The binder covers a mixed patch on a PemK/MazF family type II toxin from the Patescibacteria group: strands that display aromatic and charged side chains, the loops around them, and a neighbouring helix. The binder is an antibody Fv with a heavy chain (HC) and a light chain (LC). Nothing here is measured, and every structure and outcome is a computed prediction.

Target sequence: MKTAQEIGQLFVNWTKKKLRHHLKEDIILKNEIAELFYREGQIWWTALGKNIGFEMDGKKEEFHRPVLILKKYNEHMCFVLPLTTQVKDQKVWYQVGVSGSDKKRAVNITQGRAISTRRLLRKDSVVEQEELQNVKDAFVKQFI

Starting design: VH: EVQLVESGGGLVQPGGSLRLSCAASGYTFSLALINWVRQAPGKGLEWMGWIYTKSGFSIYADSVKGRFTFSLDTSKSTAYLQMNSLRAEDTAVYYCARSLRGNLLDYWGQGTLVTVSS VL: DIQMTQSPSSLSASVGDRVTITCKASQNIYDELAWYQQKPGKAPKALIYSAKNLFSGVPYRFSGSGSGTDFTLTISSLQPEDFATYYCQQLVSTPDTFGQGTKVEIK

Backbone model:
């Protein structure tokens, strides 16, 4: 069990990383970036950070966690669902097939979040298109 | 002008260790990833993984996970590849290559040869 | 892992010929494919990203096409400097696998 001081240090560490992501120079002005660099259905390593209570955190010293891009709003903002390696309650966790793997990934359909694309690091994989629609349907059903 | 220069290759015995360097210039180092790709003599390209230069977060190919480590010296705009427990099948030319968020390996270094031989 | 298979493994062609190289993915990679050119003793250079878009500075005689699992690199009029090995790479799923390469020899 972490002490309040240890938890406080995690927030300080994330704040330093958060500032680096906030100040990150955007390279979207280059010709090779003129096309969309991310799309719905992709799974991205993302600086999710240190969050509050039962909200999902990014892991380890970099506070990174894969997320599924559920909705692309524009080049700057998207809506994401976080992933985990541990599958628990089927009401919270929806399993999807991904390209390049026989293993399914668990997506938390209750912790959707709009984020800046400055949090996105690099694409990891892609959810199959039919599975993406299934995740969207499960997400909507959960929030209606 | 974007430029990547590898160094540190050479002859090493099986079980040995070697550290390669990749010095980057001509762009803001923290904006990109450094990928490592190797090519055994007469063979094709093998992607080995990448390191995100802003945070040091790294992803490794299974073939090198546990034996190879990526690291950075951001004050020198340099990425490192530490290779341990080297085997004959690690003999290759080692390239570093830049990628932006689009994952394309847009600029490559000239490569450095590592030979693992008794 | 997604396996990338190139055809042919090698070919010989004359200057001015139209050359076609194919790359087949073991599963759907959408348009997430790049092409690279590697001349003997040199590092690879980027040619094409997102299956069909030319990288900066690449001559227009190079073109890419395809989506899903079947992709093609075309050189419309082969030049002496195009003697090289060409690689495709999928960028949809880690590990970012390359094809085995296609060697283009100029007669």
């Amino acid at each position: 069990m972490k002490t309040a001081q240890e938890i406080g240090q995690l927030f300080v560490n994330w704040t330093k990383k958060k500032l680096r992501h906030h100040l990150k120079e955007d390279i979207i002005l280059k010709n090779e970036i003129a096309e969309l660099f991310y799309r719905e259905g992709q799974i991205w390593w993302t600086a999710l950070g240190k969050n509050i209570g039962f909200e999902m955190d990014g892991k380890k010293e970099e506070f990174h966690r894969p997320v599924l891009i559920l909705k692309k709003y524009n080049e700057h903002m998207c809506f994401v669902l976080p992933l985990t390696t541990q599958v628990k309650d089927q009401k919270v966790w929806y399993q999807v097939g991904v390209s390049g793997s026989d293993k399914k990934r668990a997506v938390n359909i209750t912790q959707g979040r709009a984020i800046s694309t400055r949090r996105l690091l690099r694409k990891d994989s892609v959810v199959e298109q039919e599975e993406l629609q299934n995740v969207k349907d499960a997400f909507v059903k959960q929030f209606i | 002008e974007v430029q990547l220069v590898e160094s540190g290759g050479g002859l090493v015995q099986p079980g040995g260790s070697l550290r390669l360097s990749c010095a980057a210039s001509g762009y803001t180092f923290s904006l990109a990833l450094i990928n490592w790709v190797r090519q055994a003599p007469g063979k094709g390209l093998e992607w080995m993984g990448w390191i995100y230069t802003k945070s040091g977060f790294s992803i490794y190919a299974d073939s090198v996970k546990g034996r190879f480590t990526f690291s950075l010296d951001t004050s020198k705009s340099t990425a490192y590849l530490q290779m341990n427990s080297l085997r004959a099948e690690d003999t290759a030319v080692y390239y570093c290559a830049r990628s932006l968020r689009g994952n394309l390996l847009d600029y490559w270094g000239q490569g450095t040869l590592v030979t693992v031989s008794s | 892992d997604i396996q990338m298979t190139q055809s042919p493994s090698s070919l010989s062609a004359s200057v001015g010929d139209r050359v076609t190289i194919t790359c087949k993915a073991s599963q759907n990679i959408y348009d997430e494919l790049a092409w690279y050119q590697q001349k003997p003793g040199k590092a690879p250079k980027a040619l094409i990203y997102s299956a069909k878009n030319l990288f900066s500075g690449v001559p227009y005689r190079f073109s890419g096409s395809g989506s899903g699992t079947d992709f093609t690199l075309t050189i419309s009029s082969l030049q002496p400097e195009d003697f090289a090995t060409y690689y495709c790479q999928q960028l949809v799923s880690t590990p970012d696998t390359f094809g085995q390469g296609t060697k283009v020899e100029i007669k």

Residues are numbered sequentially along each chain, with no antibody numbering scheme. Each step makes one mutation in the best design so far, which at first is the starting design.

## Step 1: HC F57V

The interface after HC F57V is predicted to be far less stable, and the mutation is dropped. In CDR-H2, F57 packs against target W45, E62 and H64, whereas the valine variant cannot be placed on the target with confidence. A short, branched side chain probably cannot replace the broad face that a phenyl ring offers to tryptophan and histidine.

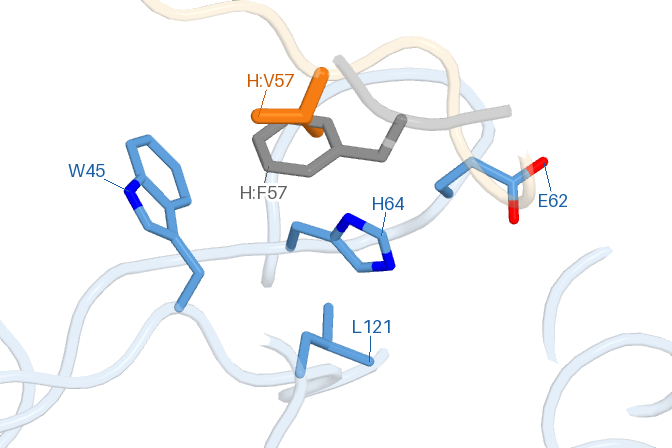
HC F57V beside target W45, E62, H64 and L121, with the old side chain in gray, the new one in orange and target residues in blue. Each close-up shows one of several predicted models, with close polar atoms joined by dashes; the text counts only contacts that most of the models share.

## Step 2: HC L33F

Under HC L33F, the modelled interface becomes neither stronger nor weaker, so leucine stays. This CDR-H1 residue rests on target R122, and phenylalanine reaches L121 as well. HC S99 gains a hydrogen bond to R122, but HC L31 comes off target E25 and I27, and HC W50 off target W45. The gains and losses may simply cancel.

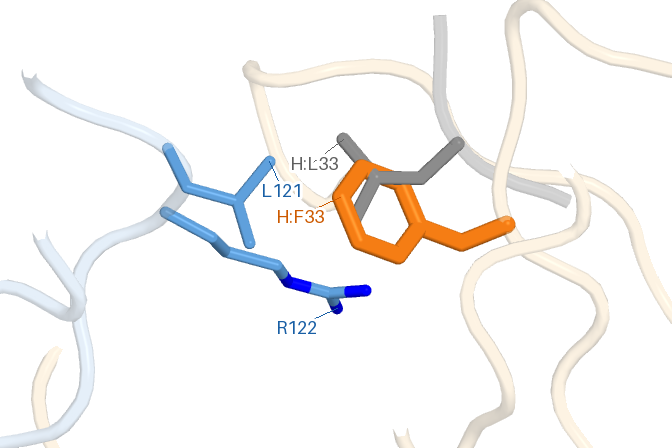
HC L33F with target L121 and R122.

## Step 3: HC F57Q

HC F57Q leaves the predicted hold on the target far looser, and it is discarded. The packing on target W45, E62 and H64 again gives way to an uncertain binding mode. Glutamine is longer than valine and can form hydrogen bonds, yet it fares similarly, which suggests that the site wants a large, flat, nonpolar group.

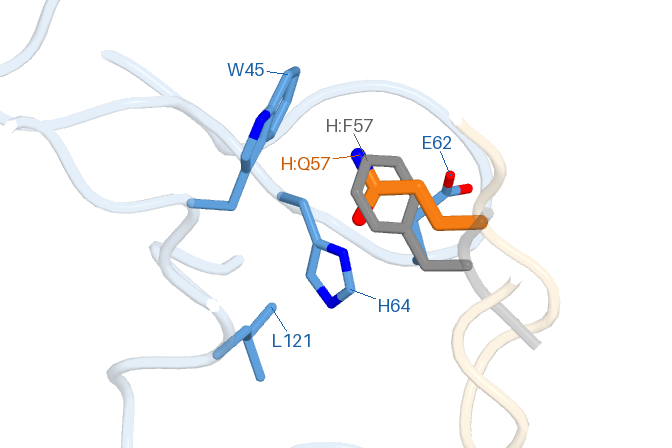
HC F57Q with target W45, E62, H64 and L121.

## Step 4: LC S50D

The computed interface is less stable after LC S50D, so serine remains. S50, in CDR-L2, has no consistent contact with the target, and the aspartate variant yields no reliable pose, so contacts do not explain the result. Repulsion from nearby target E35 is one possibility.

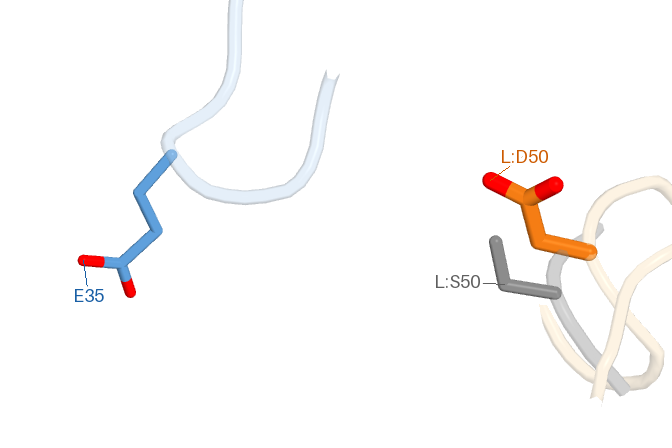
LC S50D near target E35.

## Step 5: LC V92I

With LC V92I, the interface is expected to weaken, and the mutation is not kept. V92 in CDR-L3 packs on target V126, while the isoleucine variant has no well-defined placement. Isoleucine adds just one carbon, so the fit here may be too snug for extra bulk.

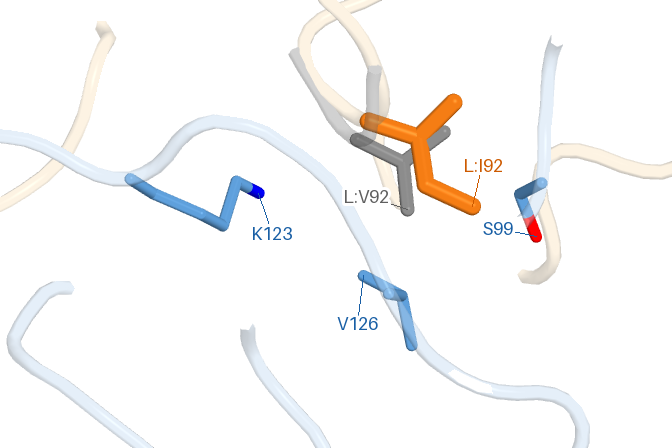
LC V92I with target S99, K123 and V126.

## Step 6: LC Y30G

LC Y30G loosens the predicted grip compared with the best design so far, so tyrosine stays. Y30 in CDR-L1 lies against target V126, and with glycine the arrangement of the complex becomes doubtful. Glycine both removes the side chain and frees the backbone, and this step alone cannot separate the two effects.

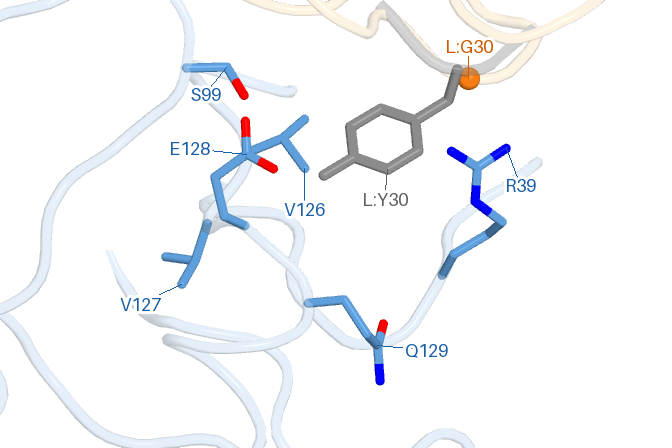
LC Y30G with target R39, V126 and neighbouring residues.

## Step 7: HC K54E

The interface after HC K54E is predicted to be more stable, and this becomes the best design so far. K54 in CDR-H2 packs on target R20 and hydrogen bonds to its backbone, which puts a positive charge beside a basic stretch of helix. Glutamate keeps the packing and trades the hydrogen bond for salt bridges with target K17 and R20. Charge complementarity is the likely benefit. Elsewhere, HC N103 gains packing on target K123 and LC E32 on target R39, while HC L31 loses target E25.

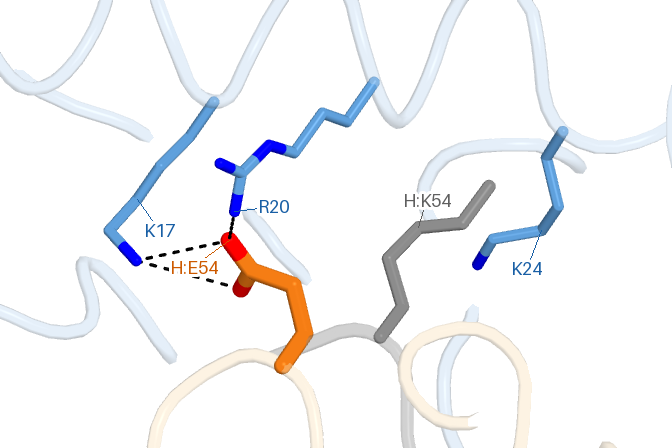
HC K54E with target K17, R20 and K24.

## Step 8: LC E32D

Under LC E32D, the modelled interface becomes stronger, and the mutation is carried forward with HC K54E. E32 in CDR-L1 forms salt bridges with target R39 and K123, packs on both, and hydrogen bonds to target Q42. Aspartate holds only the two salt bridges in this model, but HC L100 now meets target N31 and LC Y49 meets target L36. The shorter acid may let the surfaces settle closer, with less flexibility to give up on binding.

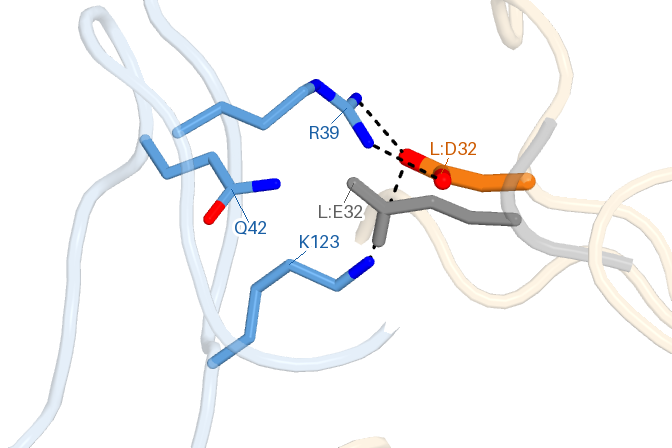
LC E32D with target R39, Q42 and K123.

## Step 9: HC I59T

HC I59T leaves the predicted hold about as it was, so isoleucine is retained. I59 in CDR-H2 packs on target W45, which the smaller, more polar threonine only grazes. Small shifts elsewhere include a new hydrogen bond from HC N103 to the backbone of target K123 and the loss of LC Y49 packing on target L36. Position 59 seems to matter much less than HC F57 in covering W45.

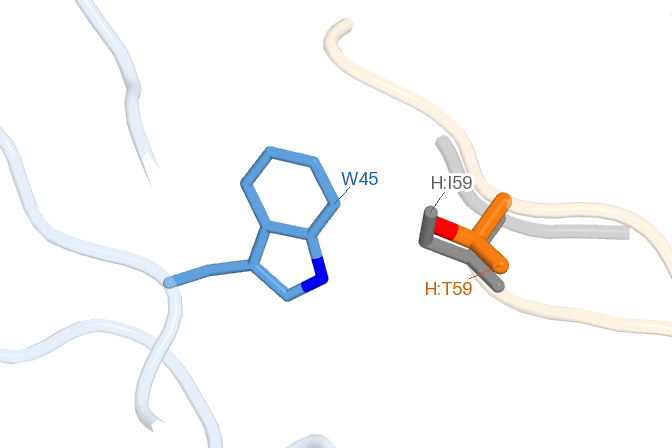
HC I59T with target W45.

## Step 10: HC L33A

The computed interface is more stable after HC L33A, which joins HC K54E and LC E32D in the best design so far. Alanine gives up leucine's packing on target R122 and makes no lasting contact of its own. Around it, HC Y52 packs on target H21, HC E54 regains a salt bridge with target K17 that comes and goes between models, and HC N103 bonds to the backbone of target K123. HC Y52 loses a hydrogen bond to target K24, while HC W50 and L100 come off target W45 and N31, respectively.

Since phenylalanine was neutral, simple crowding is an incomplete explanation. Direct packing from this position appears dispensable, and alanine may let its neighbours seat better.

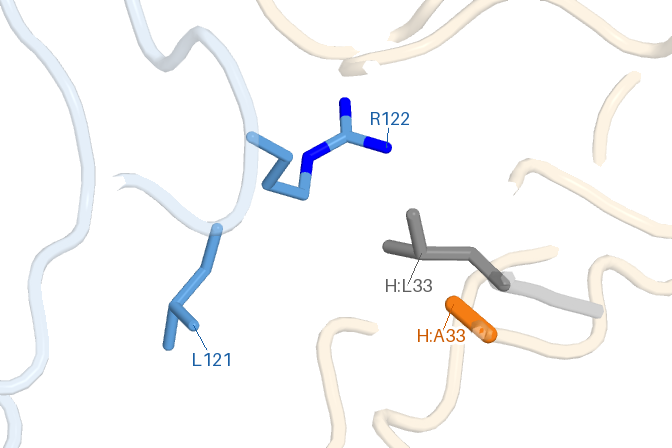
HC L33A with target L121 and R122.

## Step 11: HC L100V

With HC L100V, the interface is expected to be no stronger or weaker, and leucine stays. Either side chain packs from CDR-H3 onto target I28, and the valine variant adds a backbone hydrogen bond between HC G102 and target L121. This contact seems to accept aliphatic residues of either size.

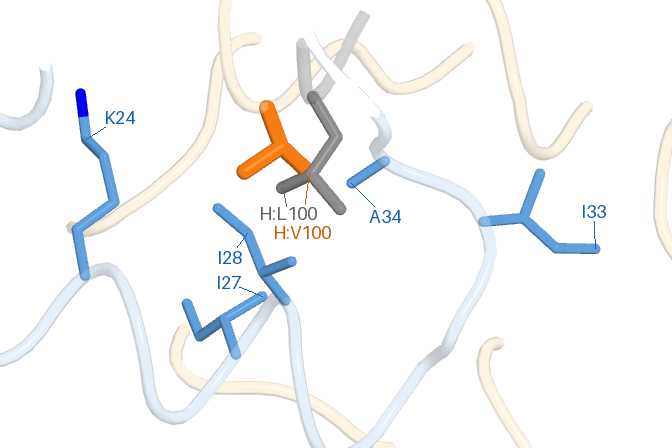
HC L100V with target I27, I28 and neighbouring residues.

## Step 12: LC L91D

LC L91D makes the predicted hold looser, and it is set aside. L91 in CDR-L3 uses its backbone to hydrogen bond to target K123. Aspartate keeps that bond and adds packing and a salt bridge with the lysine, while LC Y49, N53 and F55 pick up contacts along the target loop from A34 to F37. However, LC D31 loses its salt bridge with target R39, and LC D32 loses a hydrogen bond to target Q42 that is present in the best design so far. K123 already has D32 as a partner, so another acid may disturb that network and cost more to desolvate than it returns.

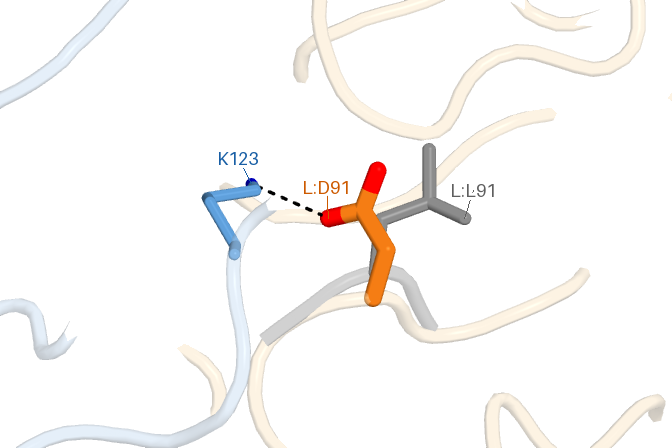
LC L91D with target K123.

## Step 13: LC D96P

The interface after LC D96P is predicted to be less stable, so aspartate is kept. D96 in CDR-L3 forms a salt bridge with target R122, whereas proline makes no regular contact and the binder shifts on the target. HC R101 finds target W44 and the backbones of T117 and L120, but HC Y52, E54 and N103 lose contacts with target H21, K17 and R122, respectively. The salt bridge probably helps fix the binder's orientation, though proline may also reshape the loop.

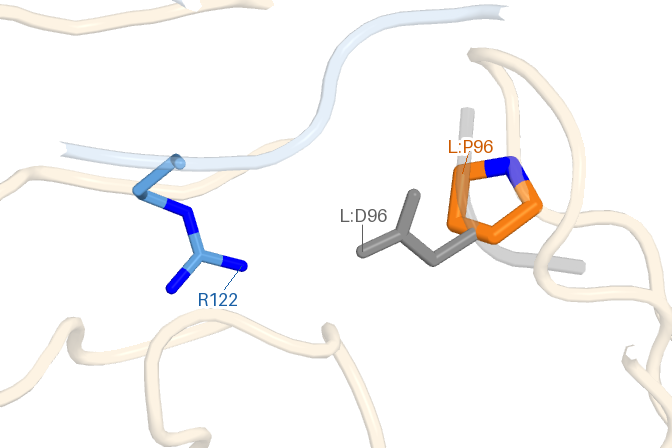
LC D96P with target R122.

## Step 14: LC Y30S

Under LC Y30S, the modelled interface is about as strong as before, and the mutation is not adopted. Y30 now packs on target R39 and V126, while serine just brushes R39. HC L100 gains target I27, and LC V92 forms a backbone hydrogen bond with target S125. The ring therefore looks dispensable. Glycine's poorer result may reflect backbone flexibility, although it was tried in an earlier design.

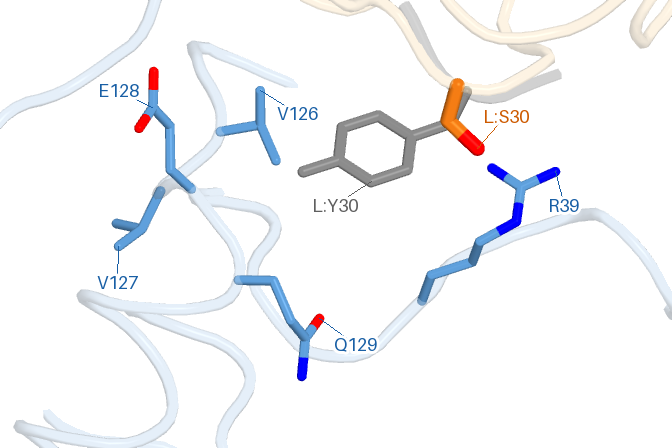
LC Y30S with target R39, V126 and neighbouring residues.

## Step 15: HC Y52F

HC Y52F leaves the predicted grip essentially unchanged, so tyrosine remains. Y52 in CDR-H2 packs on target H21 and L121, and phenylalanine keeps both contacts and also touches target H64. The ring appears to do the work, with little help from the hydroxyl.

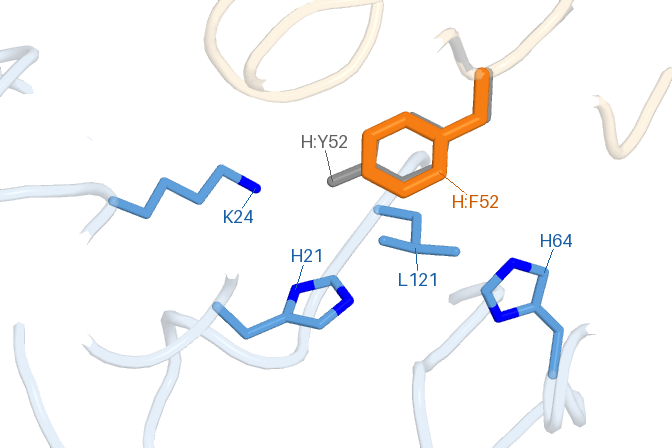
HC Y52F with target H21, K24, H64 and L121.

## The final design and what the target wants

The best design overall carries HC L33A, HC K54E and LC E32D. It is predicted to bind far better than the starting design, with moderate confidence in the modelled interface.

Final design: VH: EVQLVESGGGLVQPGGSLRLSCAASGYTFSLAAINWVRQAPGKGLEWMGWIYTESGFSIYADSVKGRFTFSLDTSKSTAYLQMNSLRAEDTAVYYCARSLRGNLLDYWGQGTLVTVSS VL: DIQMTQSPSSLSASVGDRVTITCKASQNIYDDLAWYQQKPGKAPKALIYSAKNLFSGVPYRFSGSGSGTDFTLTISSLQPEDFATYYCQQLVSTPDTFGQGTKVEIK

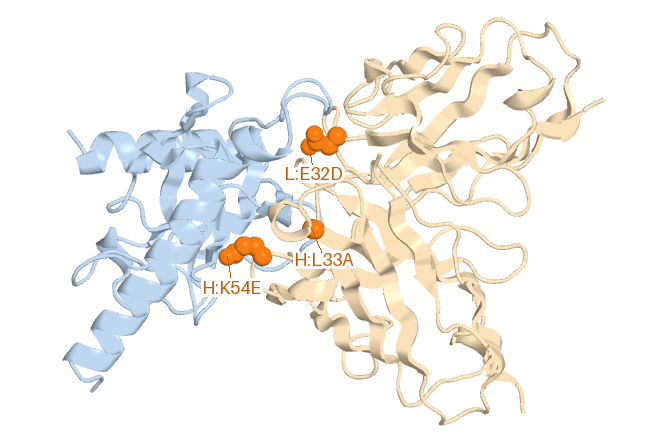
The whole final complex, with the target in pale blue, the binder in pale orange and the side chains that differ from the start as orange spheres.

The predictions favor well-placed acids facing the target's basic residues: glutamate at HC 54 for K17 and R20, aspartate at LC 32 for R39 and K123, and aspartate at LC 96 for R122. LC D31 gives R39 a second partner, and LC L91 and T94 make backbone-mediated hydrogen bonds to target K123 and D124.

Among the nonpolar contacts, they favor keeping phenylalanine at HC 57 against target W45 and H64, and valine at LC 92 against target V126. Alanine does best of the residues tried at HC 33. There is latitude for either tyrosine or phenylalanine at HC 52, isoleucine or threonine at HC 59, leucine or valine at HC 100, and tyrosine or serine at LC 30.

Above all, the predictions argue against losing the ring at HC 57. They also disfavor isoleucine at LC 92, glycine at LC 30, proline at LC 96, and extra aspartates at LC 50 or 91, even when, as at 91, the acid makes a salt bridge of its own.